Target (DUF4258 domain-containing protein): MDSPSNRSRTLSEVIPDFGFHKITIRRHAFEQMYIRRISEDDIEEIILTGKVIEQYPDDYPLPSYLICGFARARMLHVVAAFNCDAGDIIVITAYEPDDDHFVSGKTRREL

Starting nanobody (VHH): QVQLQESGGGLVQPGGSLRLSCAASGDVFSIKLMGWYRQSPGKQRELVATITTEGITQHVYSVKGRFTISRENAKNAWYLQMNSLKPEDTGVYYCHARLLSGDRSWGQGTQVTVSS

Predicted complex (target, then binder):
Amino acid sequence: MDSPSNRSRTLSEVIPDFGFHKITIRRHAFEQMYIRRISEDDIEEIILTGKVIEQYPDDYPLPSYLICGFARARMLHVVAAFNCDAGDIIVITAYEPDDDHFVSGKTRREL
Amino acid sequence: QVQLQESGGGLVQPGGSLRLSCAASGDVFSIKLMGWYRQSPGKQRELVATITTEGITQHVYSVKGRFTISRENAKNAWYLQMNSLKPEDTGVYYCHARLLSGDRSWGQGTQVTVSS
Repeated sequence: MDSPSNRSRTLSEVIPDFGFHKITIRRHAFEQMYIRRISEDDIEEIILTGKVIEQYPDDYPLPSYLICGFARARMLHVVAAFNCDAGDIIVITAYEPDDDHFVSGKTRREL
Repeated sequence: QVQLQESGGGLVQPGGSLRLSCAASGDVFSIKLMGWYRQSPGKQRELVATITTEGITQHVYSVKGRFTISRENAKNAWYLQMNSLKPEDTGVYYCHARLLSGDRSWGQGTQVTVSS
């Protein structure tokens, strides 16, 4: 049975009146993507279709979100902030989650 | 394999309207996200709008309130209704699909020109 009140939602469901002009990837996130072989297309996939599994409303300078989804059969986490005034999504980091640390977003294997 | 074909582009006056259509064929059951991108000369391709299989839409800020993405699952088609067109909307519009496999499929593009 799905939990009704706080089930996983996409970023567009979490942010009222969601829309954006572009996805901006910070230098640290680019470096991690290179090391982990995560492409910009993978990032866009997670942003558009992934589920928000944590929210960090006190993050500075902008609230941020942990988004979990699949791109090319890999489970990925993307941490991103949303600047509602400018319509930018800012990617802070991206990685493949460790099975030891994320049981609620668990998948049995990489595809 | 999913193949996409756009139609509906053309030349229109500022303030006018166009409706773009995208027809999908092939392994259409593998589509998880449908959308539209556009590219103006000398610029990078940019997202315009997406729609999920559940019907959740999003539109970039520059088109919110003017463009509406919709879908017709029985025909494996989705549409972009473009109202109140501006010269800055000029560009090549591509329909786009993200597949369950993680692959992406693109149409060949349709030109939209909004003359000032």

The target site combined an acidic helical stretch (D41, E44, E45), the neighboring L48 and T49, and a loop running from D17 to H21 that displayed F18 and F20. Around these lay S12, E13, F70 to A73, F82, C84 and G87. Residues are numbered sequentially along each chain, without an antibody numbering scheme. All structures here were modeled, and every statement about binding is a prediction from those models, not a measurement.

## Design 1: L33N

Binder L33, in CDR1, rested against target L48 and T49. With asparagine there, predicted affinity fell. No reliable bound model emerged, possibly because a polar amide is a poor partner for the hydrocarbon side chain of L48. The starting nanobody remained the current lead.

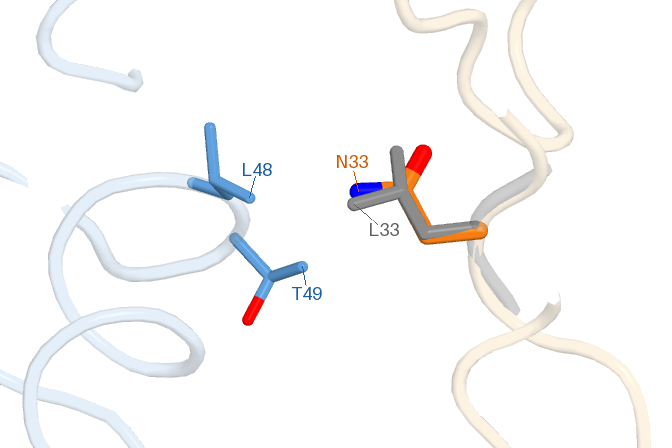
L33N, laid onto the earlier pose near L48 and T49, with the old side chain gray, the new one orange and target residues blue. These views use one predicted model apiece and draw its polar contacts as dashes; the description keeps to bonds found in a majority of the models.

## Design 2: T50V

In CDR2, binder T50 also lay against target L48. Replacing it with valine was expected to hurt binding, and the complex could not be modeled with confidence. Valine is similar in size and should suit a leucine neighbor, so the contacts did not explain the result.

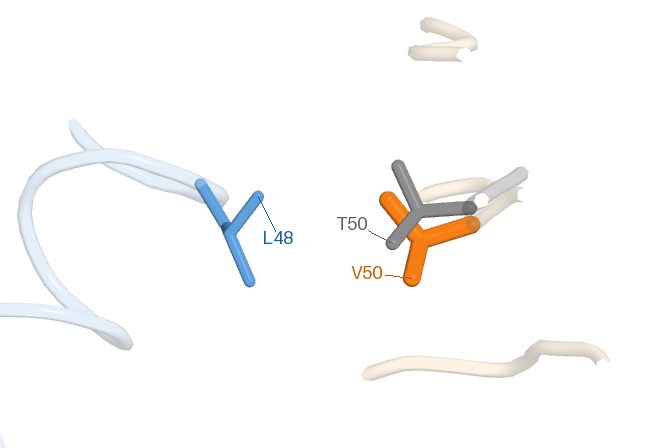
T50V beside target L48.

## Design 3: K32H

Binder K32, in CDR1, formed a salt bridge with target E45, touched T49 and hydrogen-bonded to the F70 backbone. Predicted binding was weaker with histidine, and the binder's placement became uncertain. A shorter, mostly neutral ring may have lost lysine's interactions while fitting poorly beside T49.

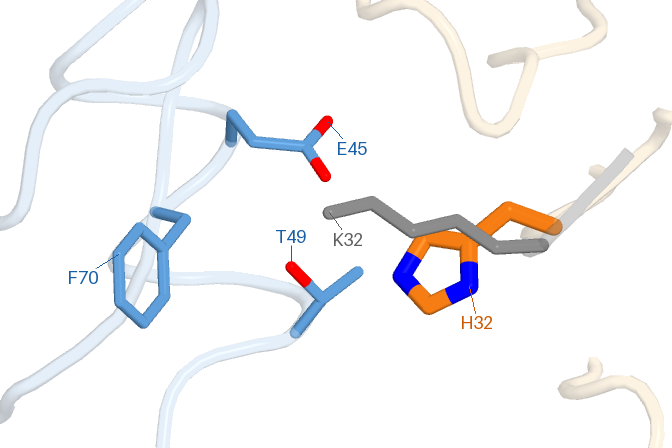
K32H with target E45, T49 and F70.

## Design 4: L33R/G102D/R104Y

Binder L33 contacted target L48 and T49, while in CDR3, G102 grazed R72 and R104 formed salt bridges with D41 and E44. The triple replacement was inferior by the score and gave no dependable pose. Charging a nonpolar contact and removing a partner for two acids were both plausible costs, but could not be separated.

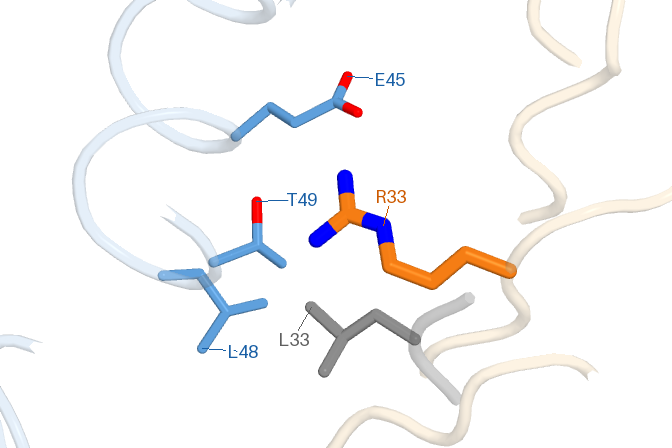
L33R with target E45, L48 and T49.

## Design 5: L33P/R98K/G102D

This design altered binder L33 and G102 again, along with CDR3 residue R98, which lay against target E44 and E45 and paired with both charges. Predicted affinity fell, and no convincing complex was found. Lysine preserved the charge, but proline could have distorted CDR1, and aspartate could have restricted CDR3.

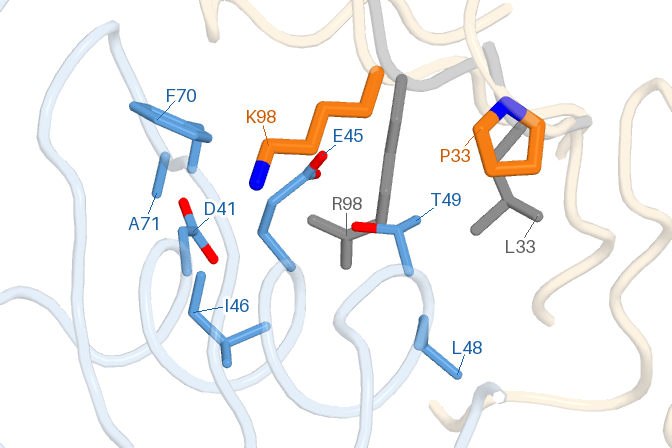
R98K and L33P, overlaid on the earlier pose, with target D41, E45, L48, T49 and F70.

## Design 6: I56K/Q58K/R104Y

In CDR2, binder I56 brushed target S12 and E13, and Q58 leaned on F18; R104 paired with D41 and E44. Together the replacements were expected to hurt, and the current lead stayed unchanged. Without a trustworthy pose the cause was unclear, though a charge beside F18 or the loss of arginine's salt bridges may have contributed.

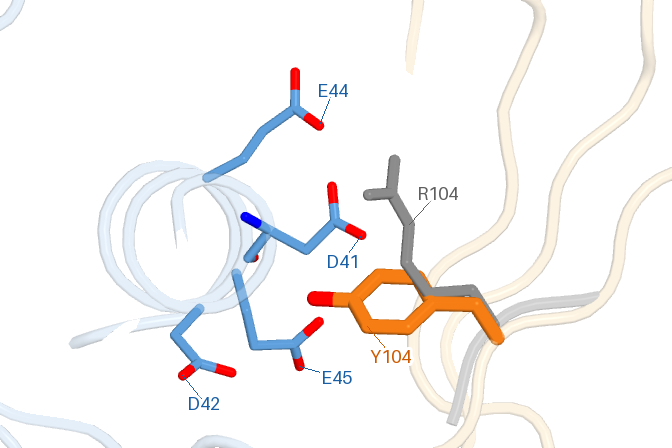
R104Y, overlaid on the earlier pose, with target D41, D42, E44 and E45.

## Design 7: T52N

Binder T52, in CDR2, had no consistent contact with the target. With asparagine, predicted affinity rose, and this design became the current lead. N52 itself only skimmed target T10, but binder I56 now settled against E13. The benefit may therefore have been indirect, through the positioning of CDR2.

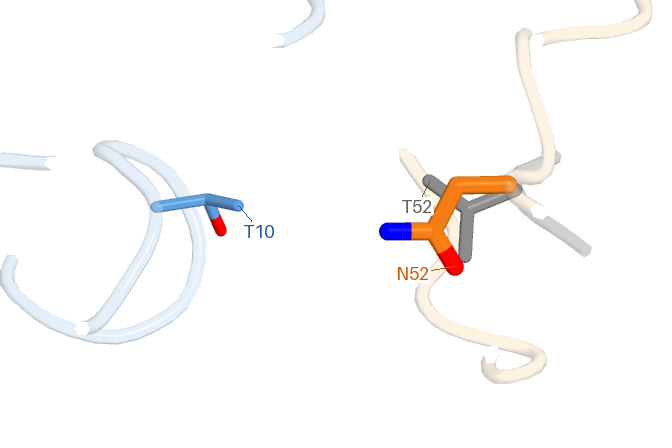
T52N near target T10.

## Design 8: K32Q/M34S/Q58L

In the current lead, binder K32 contacted target E45, T49 and the F70 backbone, and M34 made no steady contact. Q58 touched S12 and F18 and hydrogen-bonded to the L48 backbone. Predicted binding was stronger, and all three replacements were carried forward.

Q32 kept only the T49 contact, S34 still had no steady partner, and binder K64 lost a hydrogen bond to the F18 backbone. L58, however, lay against both F18 and F20. Covering two aromatic rings with leucine may have outweighed the lost polar interactions, although this design alone could not assign credit.

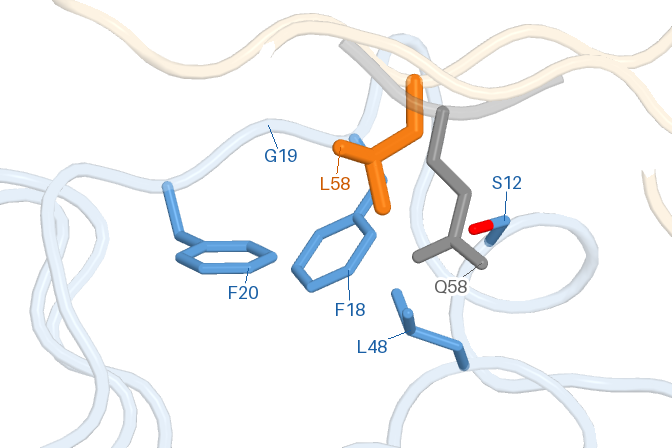
Q58L with target S12, F18, F20 and L48.

## Design 9: N52Y/L58Y/R98Y

Binder N52 now hydrogen-bonded to target E13, L58 covered F18 and F20, and R98 formed a salt bridge with E45. Placing tyrosine at all three positions made predicted affinity fall sharply. No credible pose remained, perhaps because the large rings crowded the interface.

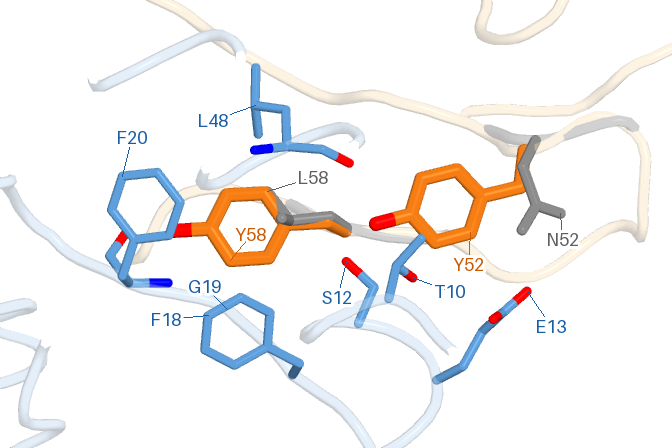
L58Y and N52Y, overlaid on the earlier pose, with target E13, F18, F20 and L48.

## Design 10: N52R/R98Q/R104H

Binder N52 bonded to target E13 and R98 to E45, while R104 only grazed D41 and E45 in the current lead. This combination was far inferior by the score, with no reliable docking. It removed two positive charges near the acidic helix and lengthened residue 52 considerably; either might have mattered.

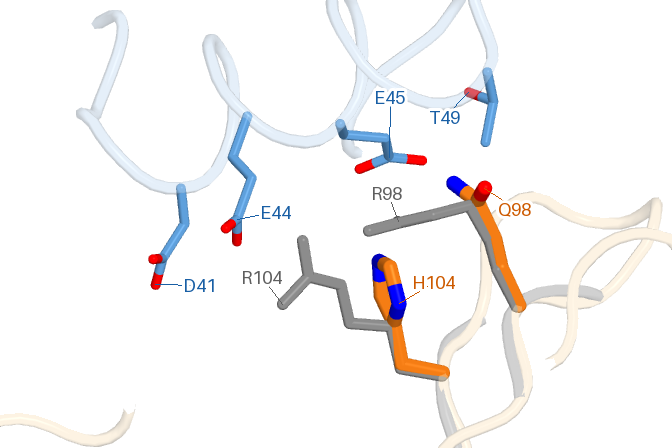
R104H and R98Q, overlaid on the earlier pose, with target D41, E44, E45 and T49.

## Design 11: L58Q

This single replacement returned binder L58, which sat on target F18 and F20, to its original glutamine. Predicted binding was much weaker, and the pose became uncertain. The comparison isolated leucine's importance in this background, probably as a nonpolar partner for the two rings.

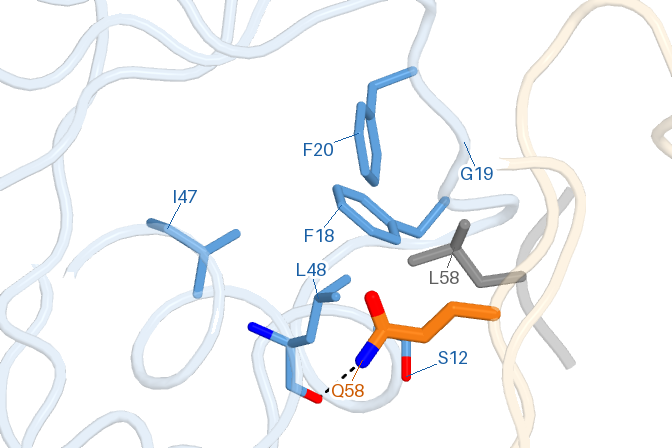
L58Q with target S12, F18, F20 and L48.

## Design 12: Q32K/L58N/R98W

Binder Q32 touched target T49, L58 touched F18 and F20, and R98 paired with E45. Predicted affinity fell steeply with the three replacements.

K32 recovered its salt bridge to E45 and its bond to the F70 backbone, W98 lay on E45 and L48, and binder V60 gained contact with F20. However, N58 reached only F18, and binder Y61 lost its bond to the C84 backbone. Restoring lysine's interactions was thus insufficient, perhaps because of the poorer fit at 58 or the bulk at 98.

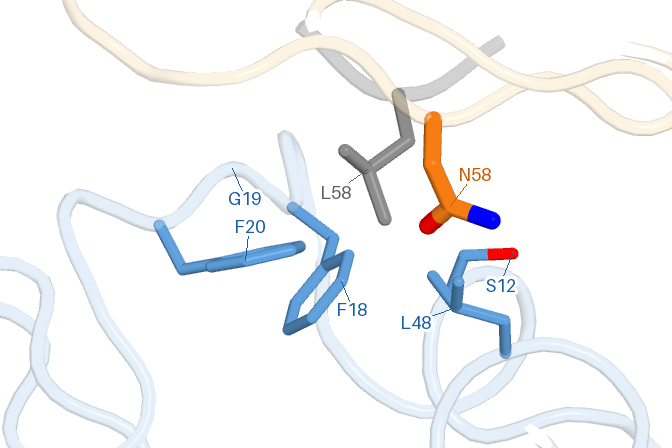
L58N with target S12, F18, F20 and L48.

## Design 13: N52L

Binder N52 hydrogen-bonded to target E13. Leucine in its place was expected to hurt greatly, and no confident complex was obtained. Leucine is of similar size but has no side-chain hydrogen-bond donor, suggesting that asparagine's polar group mattered here.

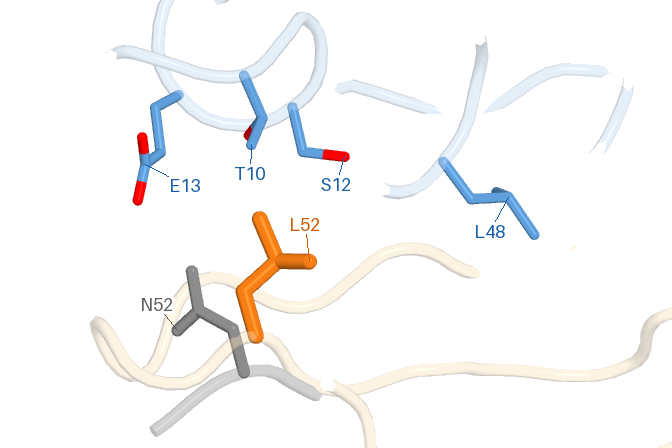
N52L, overlaid on the earlier pose, with target T10, S12, E13 and L48.

## Design 14: R98S

Binder R98 lay against target E45 and formed a salt bridge with it. The serine design was superior by the score and became the current lead.

S98 hydrogen-bonded to E45, and binder S101 and G102 gained backbone-to-backbone hydrogen bonds with target A73 and R72, respectively. Binder Y61 exchanged its bond to the C84 backbone for one to the G19 backbone. The small side chain may have let CDR3 approach more closely while still satisfying the glutamate.

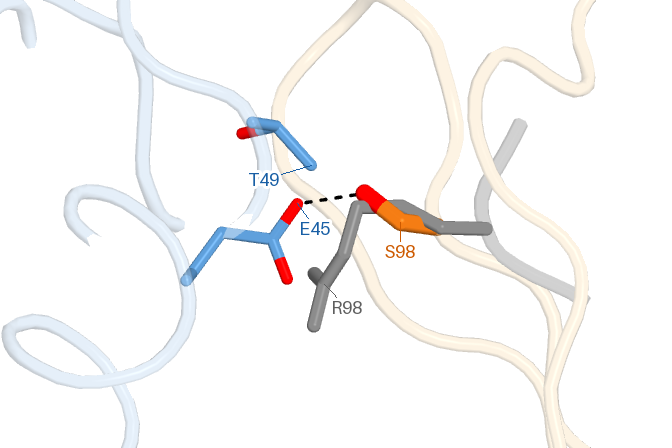
R98S with target E45 and T49.

## Design 15: L58N/S98F/D103E

Binder L58 covered target F18 and F20, S98 bonded to E45, and D103 in CDR3 brushed R72 and A73. Predicted binding was weaker after these replacements.

N58 bonded to S12 and kept F18 but lost F20. F98 lay against E45, L48 and T49, E103 grazed E45, and binder R104 gained a bond to the D41 backbone. Meanwhile, binder I56 lost contact with S12, and Y61 lost a backbone bond with F20. The new contacts apparently did not compensate for the looser hold around F20 and the missing hydrogen bond to E45.

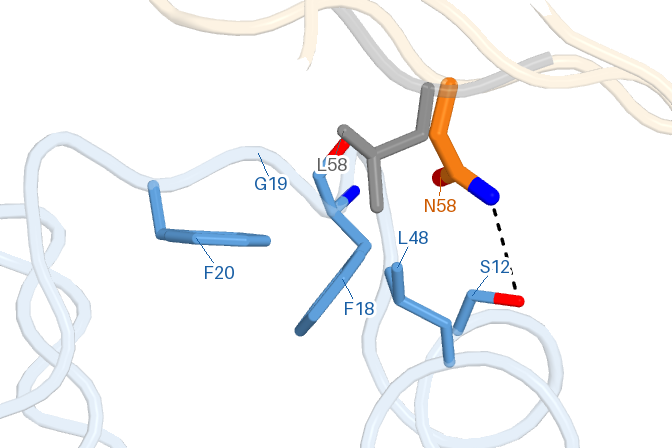
L58N with target S12, F18, F20 and L48.

## Design 16: T57I/L58E/D103E

Binder T57 lightly touched target F18, L58 rested on F18 and F20, and D103 skirted R72 and A73. Predicted affinity dropped a long way, leaving no dependable pose. A carboxylate against two phenylalanines was a likely cost, though it was not tested alone.

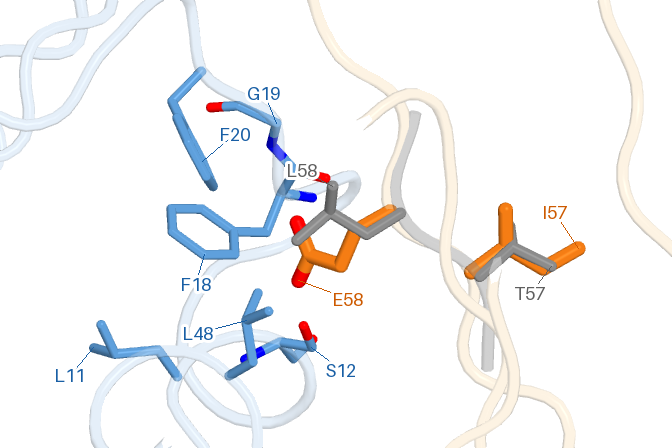
L58E and T57I, overlaid on the earlier pose, with target S12, F18, F20 and L48.

## Final design and target preferences

Design 14 was the best overall, carrying K32Q/M34S/T52N/Q58L/R98S. Its predicted binding was much stronger than the starting nanobody's, and its interface was modeled confidently.

Final sequence: QVQLQESGGGLVQPGGSLRLSCAASGDVFSIQLSGWYRQSPGKQRELVATINTEGITLHVYSVKGRFTISRENAKNAWYLQMNSLKPEDTGVYYCHASLLSGDRSWGQGTQVTVSS

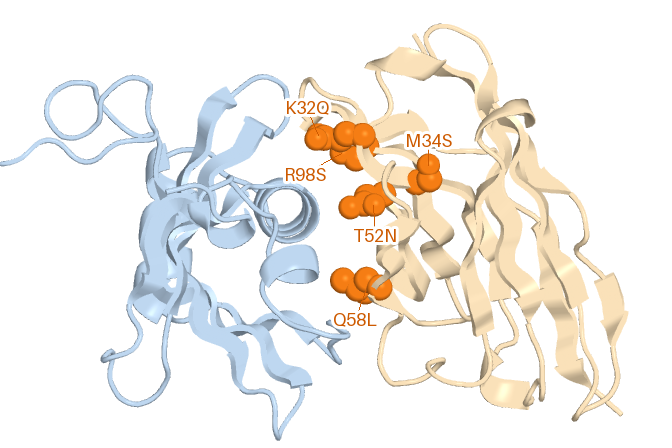
The final complex, with the target pale blue, the binder pale orange and side chains differing from the start as orange spheres.

The predictions favored nonpolar coverage of the target's hydrophobic residues, with binder L58 on F18 and F20, and L33 on L48 and T49. The binder's framework also carried the interface, although these positions were never varied: L47 lay on F20 and L48, Y61 on G19 to H21 and G87, Y37 bonded to E44, and K64 paired with D17.

Near the target's acids, the predictions favored small polar side chains at two binder positions, asparagine at 52 near E13 and serine at 98 against E45. Positive charge appeared useful at R104, which finally paired with D41, E44 and E45, but the salt bridges from 32 and 98 were dispensable.

The single replacements argued against a polar amide at 33 or 58, leucine at 52, valine at 50 and histidine at 32. Charges at 58, aromatic rings at 98 and the loss of R104 also accompanied weaker predicted binding, but only in combination with other changes.